# A nanobody against a PTS sugar transporter subunit IIA

The starting design was a 120-residue nanobody that lay across strands and helices of PTS sugar transporter subunit IIA from Pediococcus pentosaceus. All structures here are models, and all binding effects were predicted from their interfaces rather than measured.

Target sequence: MDTLSDGLEVLKRNGLTNKQIDAIKRREEAGNQLIIGELSVPHIQAEIAKPFKLFYLKLDKKVAVYTSKVAGILIVIVNGSSNEYTQLFSYLYDHLKDIDLKIINSKEDLLQVLL

Starting nanobody: EVQLVESGGGLVQAGGSLRLSCAASGFNIRFYIVYWYRQAPGKEREWVAAILGIGLTFYADSVKGRFTISRDNSKNTVYLQMNSLKPEDTAVYYCNVERLYFGGPNQDYWGQGTQVTVSS

The predicted pose of the binder on its target:
């Protein structure tokens, strides 16, 4: 069972391209994990018409991701190197590290925490 | 009905300043990531600035130090302060809003744009 792959397939219908999916999988296979609280935060660089894009998927059950257990996946695509987006990742950490994903049932709930 | 209305464009001399506004109606701009884009004649539309939350901002390299994006949630409005304008800043400026994706279709909205012309 590969919950990240299953989540990526769901998000494909919602604007995540096959190229972006492949890049996320390659980065995760190389062991470049980012975990914020109960969130797995896969992140890649890609050419997009925005500085960044965020995709969220809540998991029905906590899933082991390497050495952590996570209850959600937040995919981050940046238009540039990770170094250029340090403040984005710091912002995400500060807002998400302590959330309880069991009570985040809608996009409105998550947006109230993040924004 | 969801609307974004840009204003504040015009003709300005090089070195001058303009402040653009993006007024939202029909939705609460607080819950959106807000972008400014521009499109010069014969060129692709490019992002210029973005704001997430109250104070997390991003700028294209070509405008860093000259442009400042800000928001006033009580007025449901986002601003782009443009200083030290150059002729290459001449473009139609658009605001765009995007909601965080939750496994649904992309929801983004665009304004009609406001023309900025910088004469040398």
């Amino acid at each position: 069972m590969d919950t990240l792959s299953d989540g990526l397939e769901v998000l494909k219908r919602n604007g995540l391209t096959n190229k972006q999916i492949d890049a996320i999988k390659r980065r995760e296979e190389a062991g470049n994990q980012l975990i914020i609280g109960e969130l797995s935060v896969p992140h890649i660089q890609a050419e997009i018409a925005k500085p960044f894009k965020l995709f969220y998927l809540k998991l029905d059950k906590k899933v082991a991701v390497y050495t952590s257990k996570v209850a959600g996946i937040l995919i981050v695509i940046v238009n540039g190197s990770s170094n250029e987006y340090t403040q984005l990742f710091s912002y995400l950490y500060d807002h998400l590290k302590d959330i309880d994903l069991k009570i985040i049932n809608s996009k409105e709930d998550l947006l109230q925490v993040l924004l | 009905e969801v609307q974004l209305v840009e204003s504040g464009g015009g003709l300005v001399q090089a070195g001058g300043s303009l402040r653009l506004s993006c007024a939202a109606s029909g939705f609460n701009i607080r819950f959106y990531i807000v972008y400014w884009y521009r499109q010069a004649p014969g060129k692709e539309r490019e992002w210029v600035a973005a704001i997430l939350g109250i104070g997390l901002t991003f700028y294209a390299d070509s405008v860093k130090g000259r442009f400042t994006i800000s928001r006033d949630n009580s007025k449901n409005t986002v601003y782009l302060q443009m200083n030290s304008l150059k002729p290459e800043d001449t473009a139609v400026y658009y605001c765009n809003v995007e909601r965080l994706y939750f496994g649904g279709p992309n929801q983004d909205y665009w304004g009609q744009g406001t023309q900025v012309t910088v004469s040398s």

Numbering is sequential along each chain, not by an antibody scheme. The binder's CDR1 and framework covered target Lys50, Pro51 and Phe52, while CDR2 rested against Phe52 and the helix bearing Gln87, Leu88 and Tyr91. CDR3 ran between the target's Leu54–Tyr56 strand and the region around Leu111, with binder Arg99 forming a salt bridge to target Glu108.

## Step 1: F58W and Q107D

These changes were predicted to be damaging. Binder Phe58, in CDR2, had rested on target Phe52 and Tyr85, while binder Gln107 had no stable partner. The variant could not be placed reliably, leaving the cause unclear.

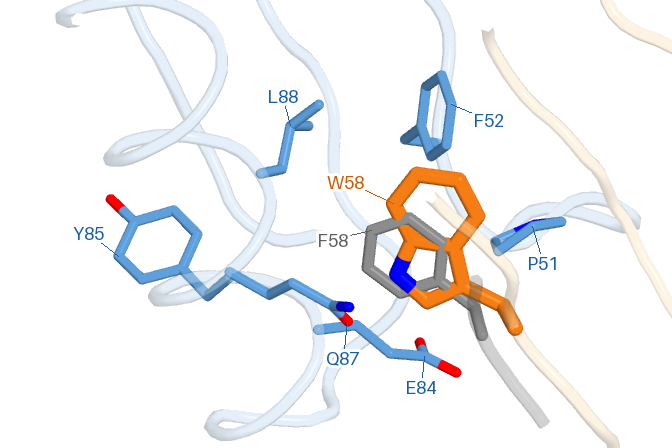
F58W near target Phe52, Tyr85 and Leu88, with the old side chain gray, the new one orange and target residues blue, as in all close-ups. In every panel, a dashed line is a polar contact in that particular model; a bond that most other predictions lack is treated as absent in the text.

## Step 2: L100I and Y101V

This CDR3 pair was predicted to be advantageous and became the running best. Like the leucine, Ile100 touched target Leu54 and Leu111, but it traded Leu110 for Phe55 and Tyr56. Val101 lay against target Lys107, giving up the tyrosine's packing on Phe55 and backbone bond to Tyr56. Binder Asn106 gained a hydrogen bond to the target's Leu54 backbone, while hydrogen bonds to Lys50 were lost. The two beta-branched residues may have seated the loop better.

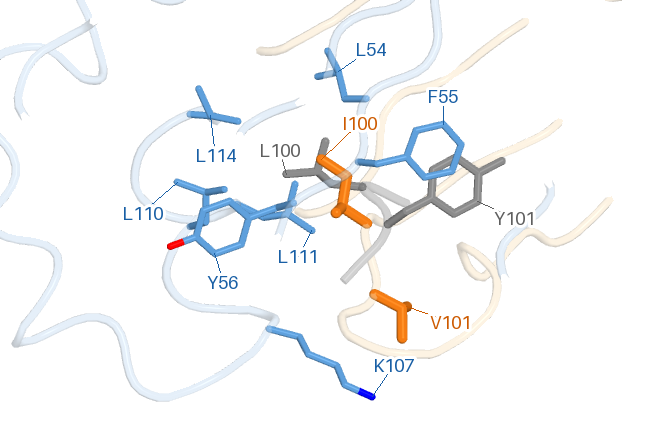
L100I and Y101V among target Leu54, Phe55, Tyr56, Lys107 and Leu111.

## Step 3: G53L and F102L

The prediction was strongly damaging. In CDR2, Leu53 pressed on target Leu115, which the glycine had only grazed. In CDR3, Leu102 kept target Lys107 but lost the phenylalanine's contacts with Tyr56 and Ser106. Crowding at the first site or loss of the broad ring at the second could be responsible.

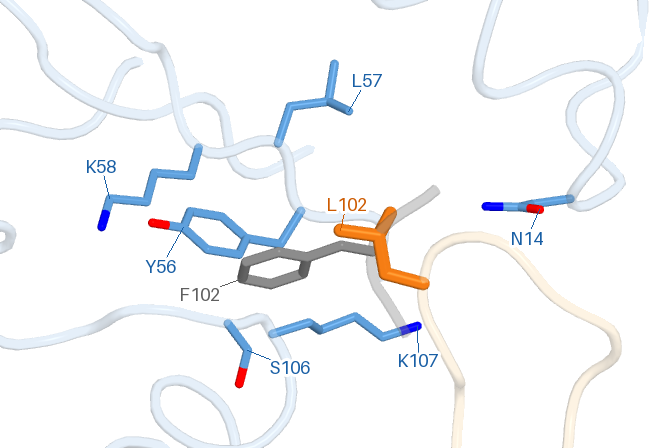
F102L beside target Tyr56, Ser106 and Lys107.

## Step 4: R99G and N106Y

Together, these CDR3 changes were predicted to be damaging. Glycine removed Arg99's salt bridge to target Glu108, and Tyr106 leaned on target Lys53 instead of bonding to the Leu54 backbone. Binder Val101 picked up a backbone bond to that strand, apparently too little compensation.

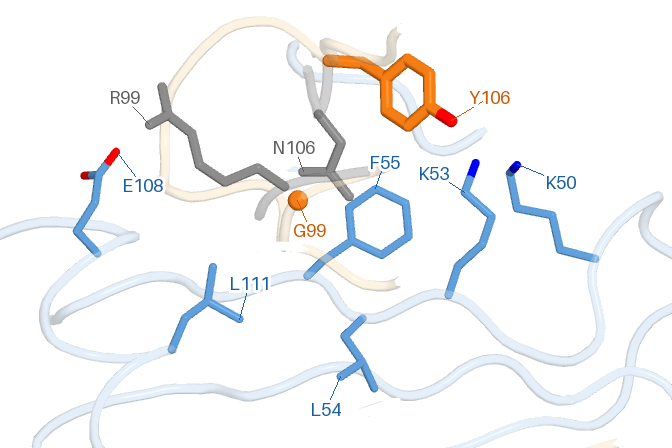
R99G and N106Y with target Lys53, Leu54 and Glu108.

## Step 5: L56V and V101W

A strongly damaging effect was predicted. Binder Leu56 had spanned target Gln87, Leu88 and Tyr91, whereas the shorter valine reached only Tyr91. Trp101 left target Lys107 for Leu11, Asn14 and Phe55, so its bulk may have unsettled CDR3 despite the new packing.

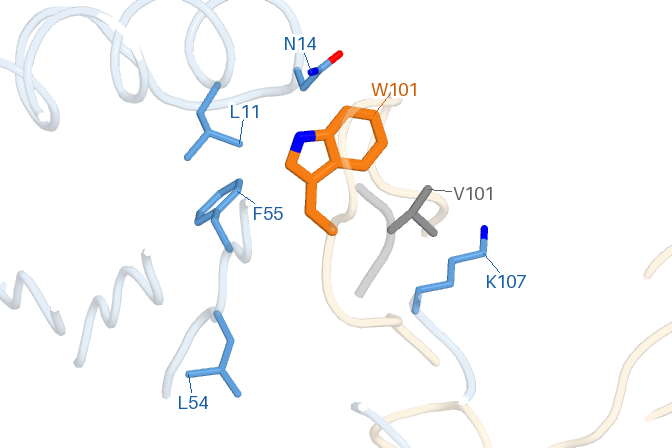
V101W with target Leu11, Asn14, Phe55 and Lys107.

## Step 6: L56G and F58W

These CDR2 changes were predicted to be damaging. Gly56 merely brushed target Tyr91. Trp58 reached target Gln87, formerly touched by the leucine, and kept Phe52 and Leu88, but lost Pro51 and Tyr85. The larger ring apparently did not make up for what was removed.

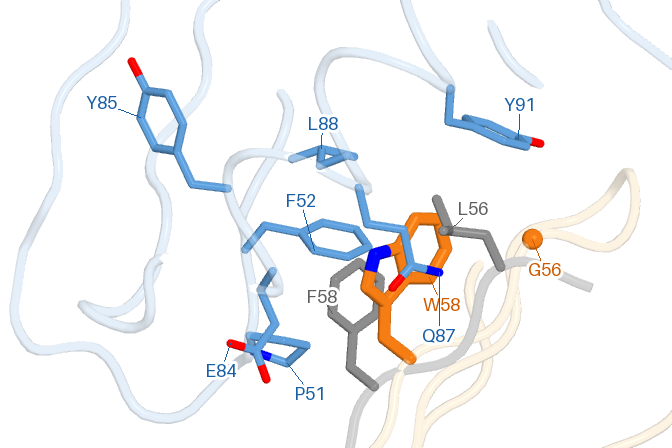
L56G and F58W against target Phe52, Gln87, Leu88 and Tyr91.

## Step 7: I54L and G103N

The pair was predicted to be advantageous and was carried forward as the running best. Binder Ile54, in CDR2, had made no lasting contact; leucine packed on target Tyr91 and His95 and hydrogen-bonded to Tyr91 through its own backbone. In CDR3, Gly103 had only skimmed target Val10; asparagine touched Met1, paired backbones with Tyr56 and bonded to the Lys58 backbone. Binder Ile100 also gained target Gln112 and Leu115. Two nearly idle positions had become anchors, and either or both could explain the gain.

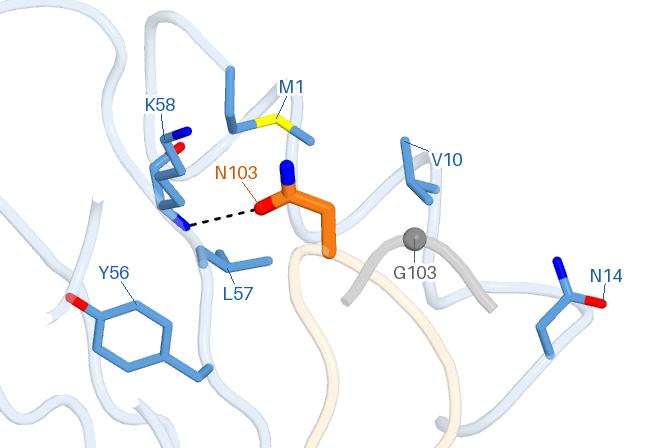
G103N near target Met1, Tyr56 and Lys58.

## Step 8: N106E and Q107E

Two glutamates in CDR3 were predicted to be severely damaging. Glu106 formed a salt bridge with target Lys53 but abandoned the Leu54 backbone and Phe55, while Glu107 found no partner. The binder shifted, and its Arg99 lost target Asp109. An exposed charge pair was probably a poor trade for a bond to the strand.

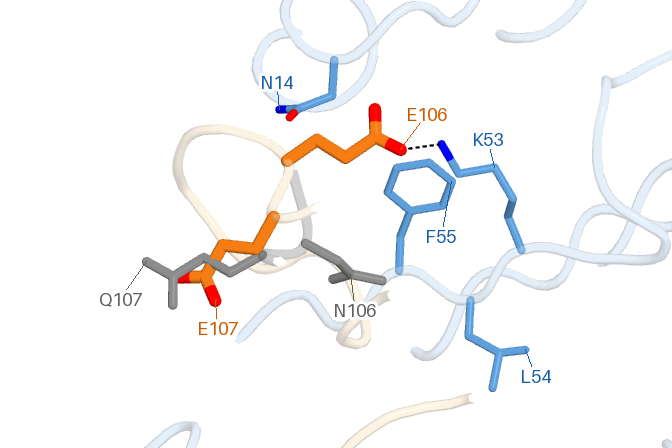
N106E and Q107E near target Lys53, Leu54 and Phe55.

## Step 9: F58K and R99N

This combination was predicted to be strongly damaging. Binder Lys58 reached target Tyr85 and the Glu84 backbone but lost the ring's hydrophobic contacts with Phe52 and Leu88. Neutral Asn99 touched target Lys107 instead of forming salt bridges with Glu108 and Asp109. The pose moved, and binder Leu54 left target Tyr91 and His95.

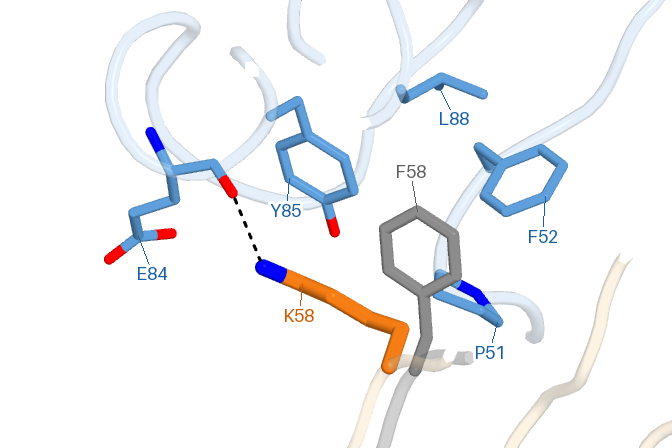
F58K among target Phe52, Glu84, Tyr85 and Leu88.

## Step 10: V34P and G55T

These changes were predicted to be tolerated, leaving the running best in place. CDR1 position 34 had no regular contact as valine or proline, and CDR2 position 55 only grazed target Tyr91 as glycine or threonine. Binder Leu54 lost target Tyr91, perhaps offset by new packing from binder Phe31, Ile33 and Ile100.

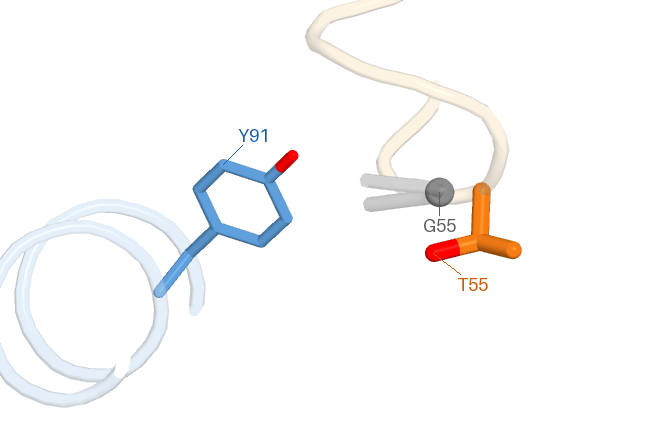
G55T beside target Tyr91.

## Step 11: I100K and G104V

The predicted effect was severely damaging. Binder Ile100 had nestled among target Leu54, Leu111 and Leu115, with Gly104 lightly touching Leu11 and Phe55. No dependable pose emerged. A charge among leucines would be costly, though valine might also have strained the loop.

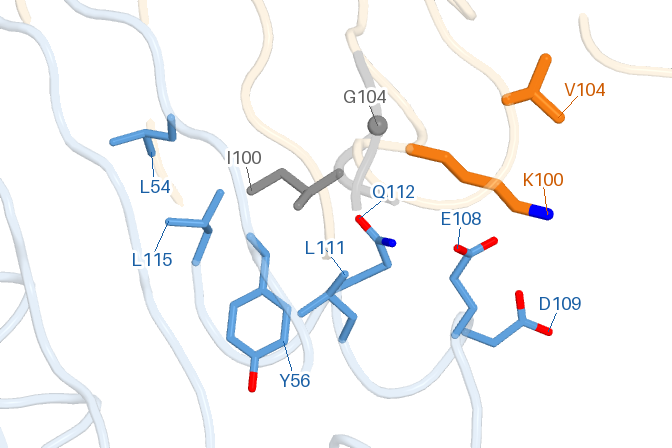
I100K and G104V, with the variant laid onto the earlier design's pose, near target Leu54, Leu111 and Leu115.

## Step 12: R99G and V101D

Both changes together were predicted to be strongly damaging. Gly99 gave up the salt bridges to target Glu108 and Asp109. Where Val101 had rested on Glu108, aspartate lay on target Phe55 and paired backbones with Leu54. Removing a positive charge and adding a negative one probably suited the acidic helix poorly. The binder's Leu54 also lost its contacts.

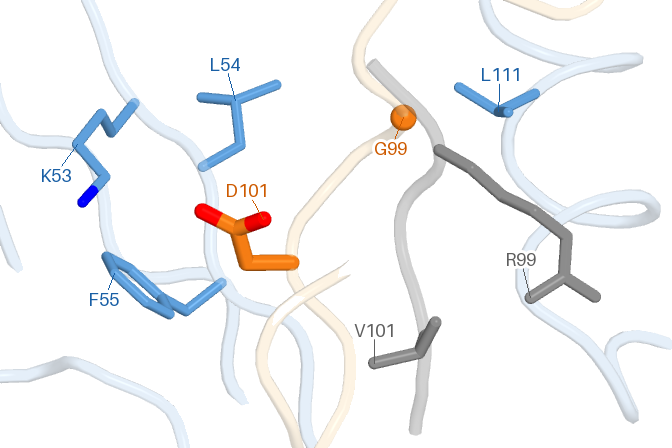
R99G and V101D, with the old binder laid onto the new pose, near target Leu54, Phe55 and Leu111.

## Step 13: L54G and N106D

The prediction was again strongly damaging. Binder Gly54 lost the leucine's hold on target Tyr91 and His95. Asp106 left the target's Leu54 backbone for a salt bridge with Lys107. Asparagine's amide can donate a hydrogen bond to a backbone carbonyl and aspartate cannot, which may have added to the cost of the lost packing.

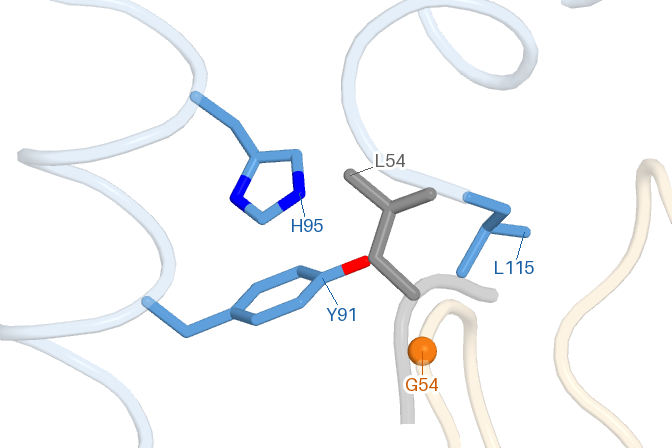
L54G beside target Tyr91, His95 and Leu115.

## Step 14: Y35R and L56F

These changes were predicted to be severely damaging. Binder Tyr35, in CDR1, had covered target Lys50 and Pro51, and binder Leu56 had touched Gln87 and Tyr91. With no reliable placement, repulsion between arginine and Lys50, or crowding by the new ring, remained conjecture.

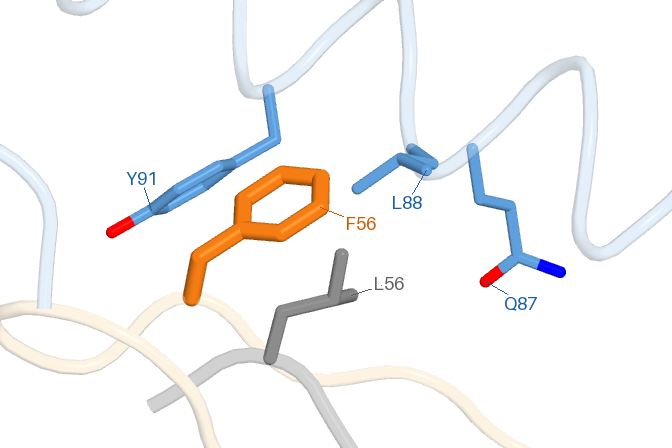
L56F near target Gln87, Leu88 and Tyr91.

## Step 15: G53L and N106K

A strongly damaging outcome was predicted here too, and the model settled on no convincing pose. Binder Gly53 had sat close to target Tyr91 and Leu115, perhaps with little room for leucine. Lysine replaced the strand-binding Asn106 in a region flanked by the target's own lysines.

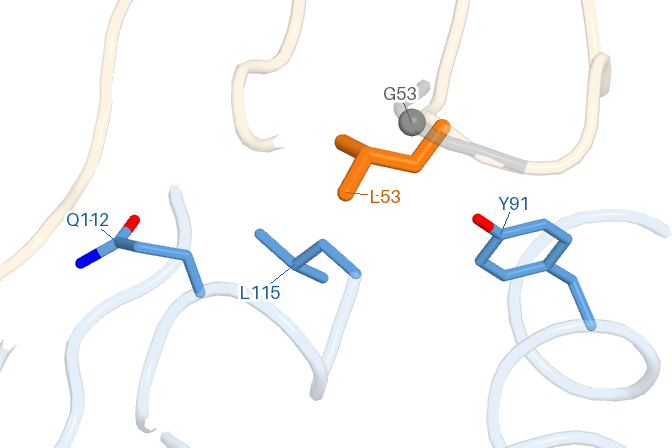
G53L, with the variant laid onto the earlier design's pose, near target Tyr91, Gln112 and Leu115.

## Step 16: Y35G and L56E

The pair was predicted to be tolerated and was not carried forward. Gly35 lost target Lys50 and Pro51, but binder Tyr37 moved onto Lys50. Glu56 still packed on target Tyr91 and now hydrogen-bonded to Gln87, suggesting that this site could accept a polar tip. Binder Leu54 exchanged target Tyr91 for a backbone bond to Leu115.

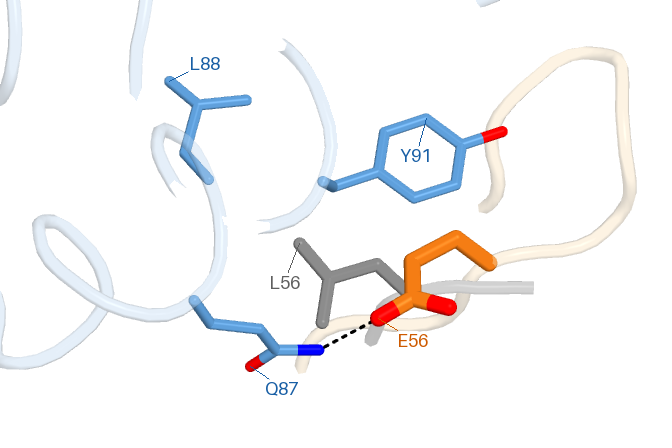
L56E against target Gln87, Leu88 and Tyr91.

## Step 17: N103L and P105V

These CDR3 changes were predicted to be strongly damaging. Leu103 lost the asparagine's bonds to the backbones of target Tyr56 and Lys58, and Val105 only brushed target Asn14, where proline had packed. Binder Val101 and Phe102 both left target Glu108. Losing a polar anchor and a rigid proline plausibly loosened the loop.

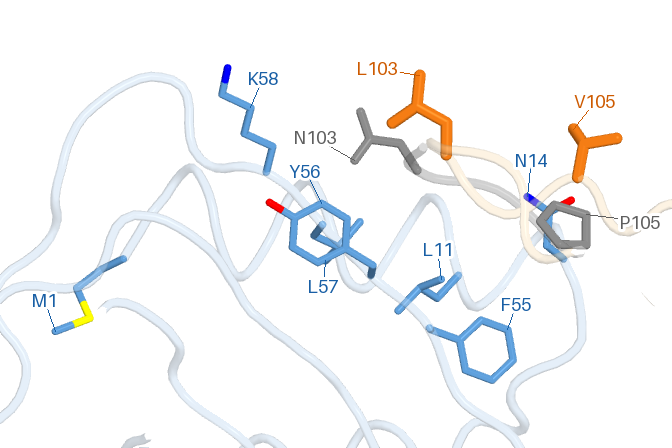
N103L and P105V near target Asn14, Tyr56 and Lys58.

## The final design

The best design overall came from step 7 and carried I54L, L100I, Y101V and G103N. Its modelled interface was confident, and it was predicted to be greatly advantageous relative to the start.

Final nanobody: EVQLVESGGGLVQAGGSLRLSCAASGFNIRFYIVYWYRQAPGKEREWVAAILGLGLTFYADSVKGRFTISRDNSKNTVYLQMNSLKPEDTAVYYCNVERIVFNGPNQDYWGQGTQVTVSS

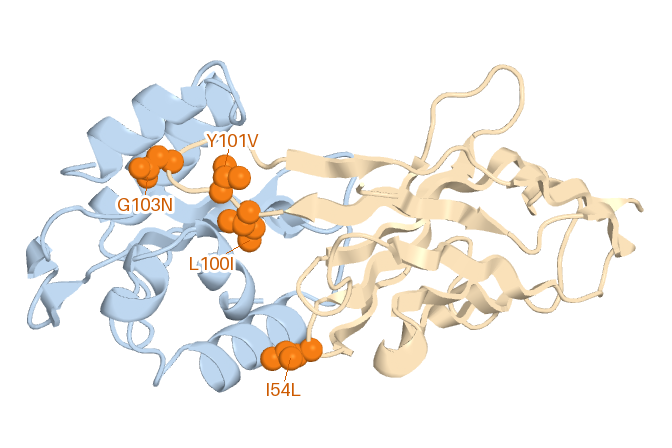
The final complex, with the target pale blue, the binder pale orange and side chains that differ from the start as orange spheres.

## What the target wants

Changes came in pairs, so individual preferences remain inferences. In CDR3, the predictions favored a branched hydrophobic residue at binder position 100 among target Leu54, Leu111 and Leu115, with compact Val101 beside it and aromatic Phe102 reaching Tyr56 and Leu111. They favored neutral amides at 103 and 106 for bonding to the backbone of the target's Leu54–Lys58 strand, and arginine at 99 facing Glu108 and Asp109.

In CDR2, they favored leucine at 54 against target Tyr91 and His95, phenylalanine at 58 on target Phe52 and Leu88, and glycine at 53. Binder position 56 accepted leucine or, alongside Y35G, glutamate, both long enough to span target Gln87 and Tyr91. Positions 34 and 55 appeared permissive.

The predictions argued against added bulk at binder position 53, charge at 100 or 101, and removal of Arg99. Every variant that replaced Asn106 fared worse, even with a new salt bridge, and extra contacts with target Lys50 repeatedly failed to make up for losses elsewhere.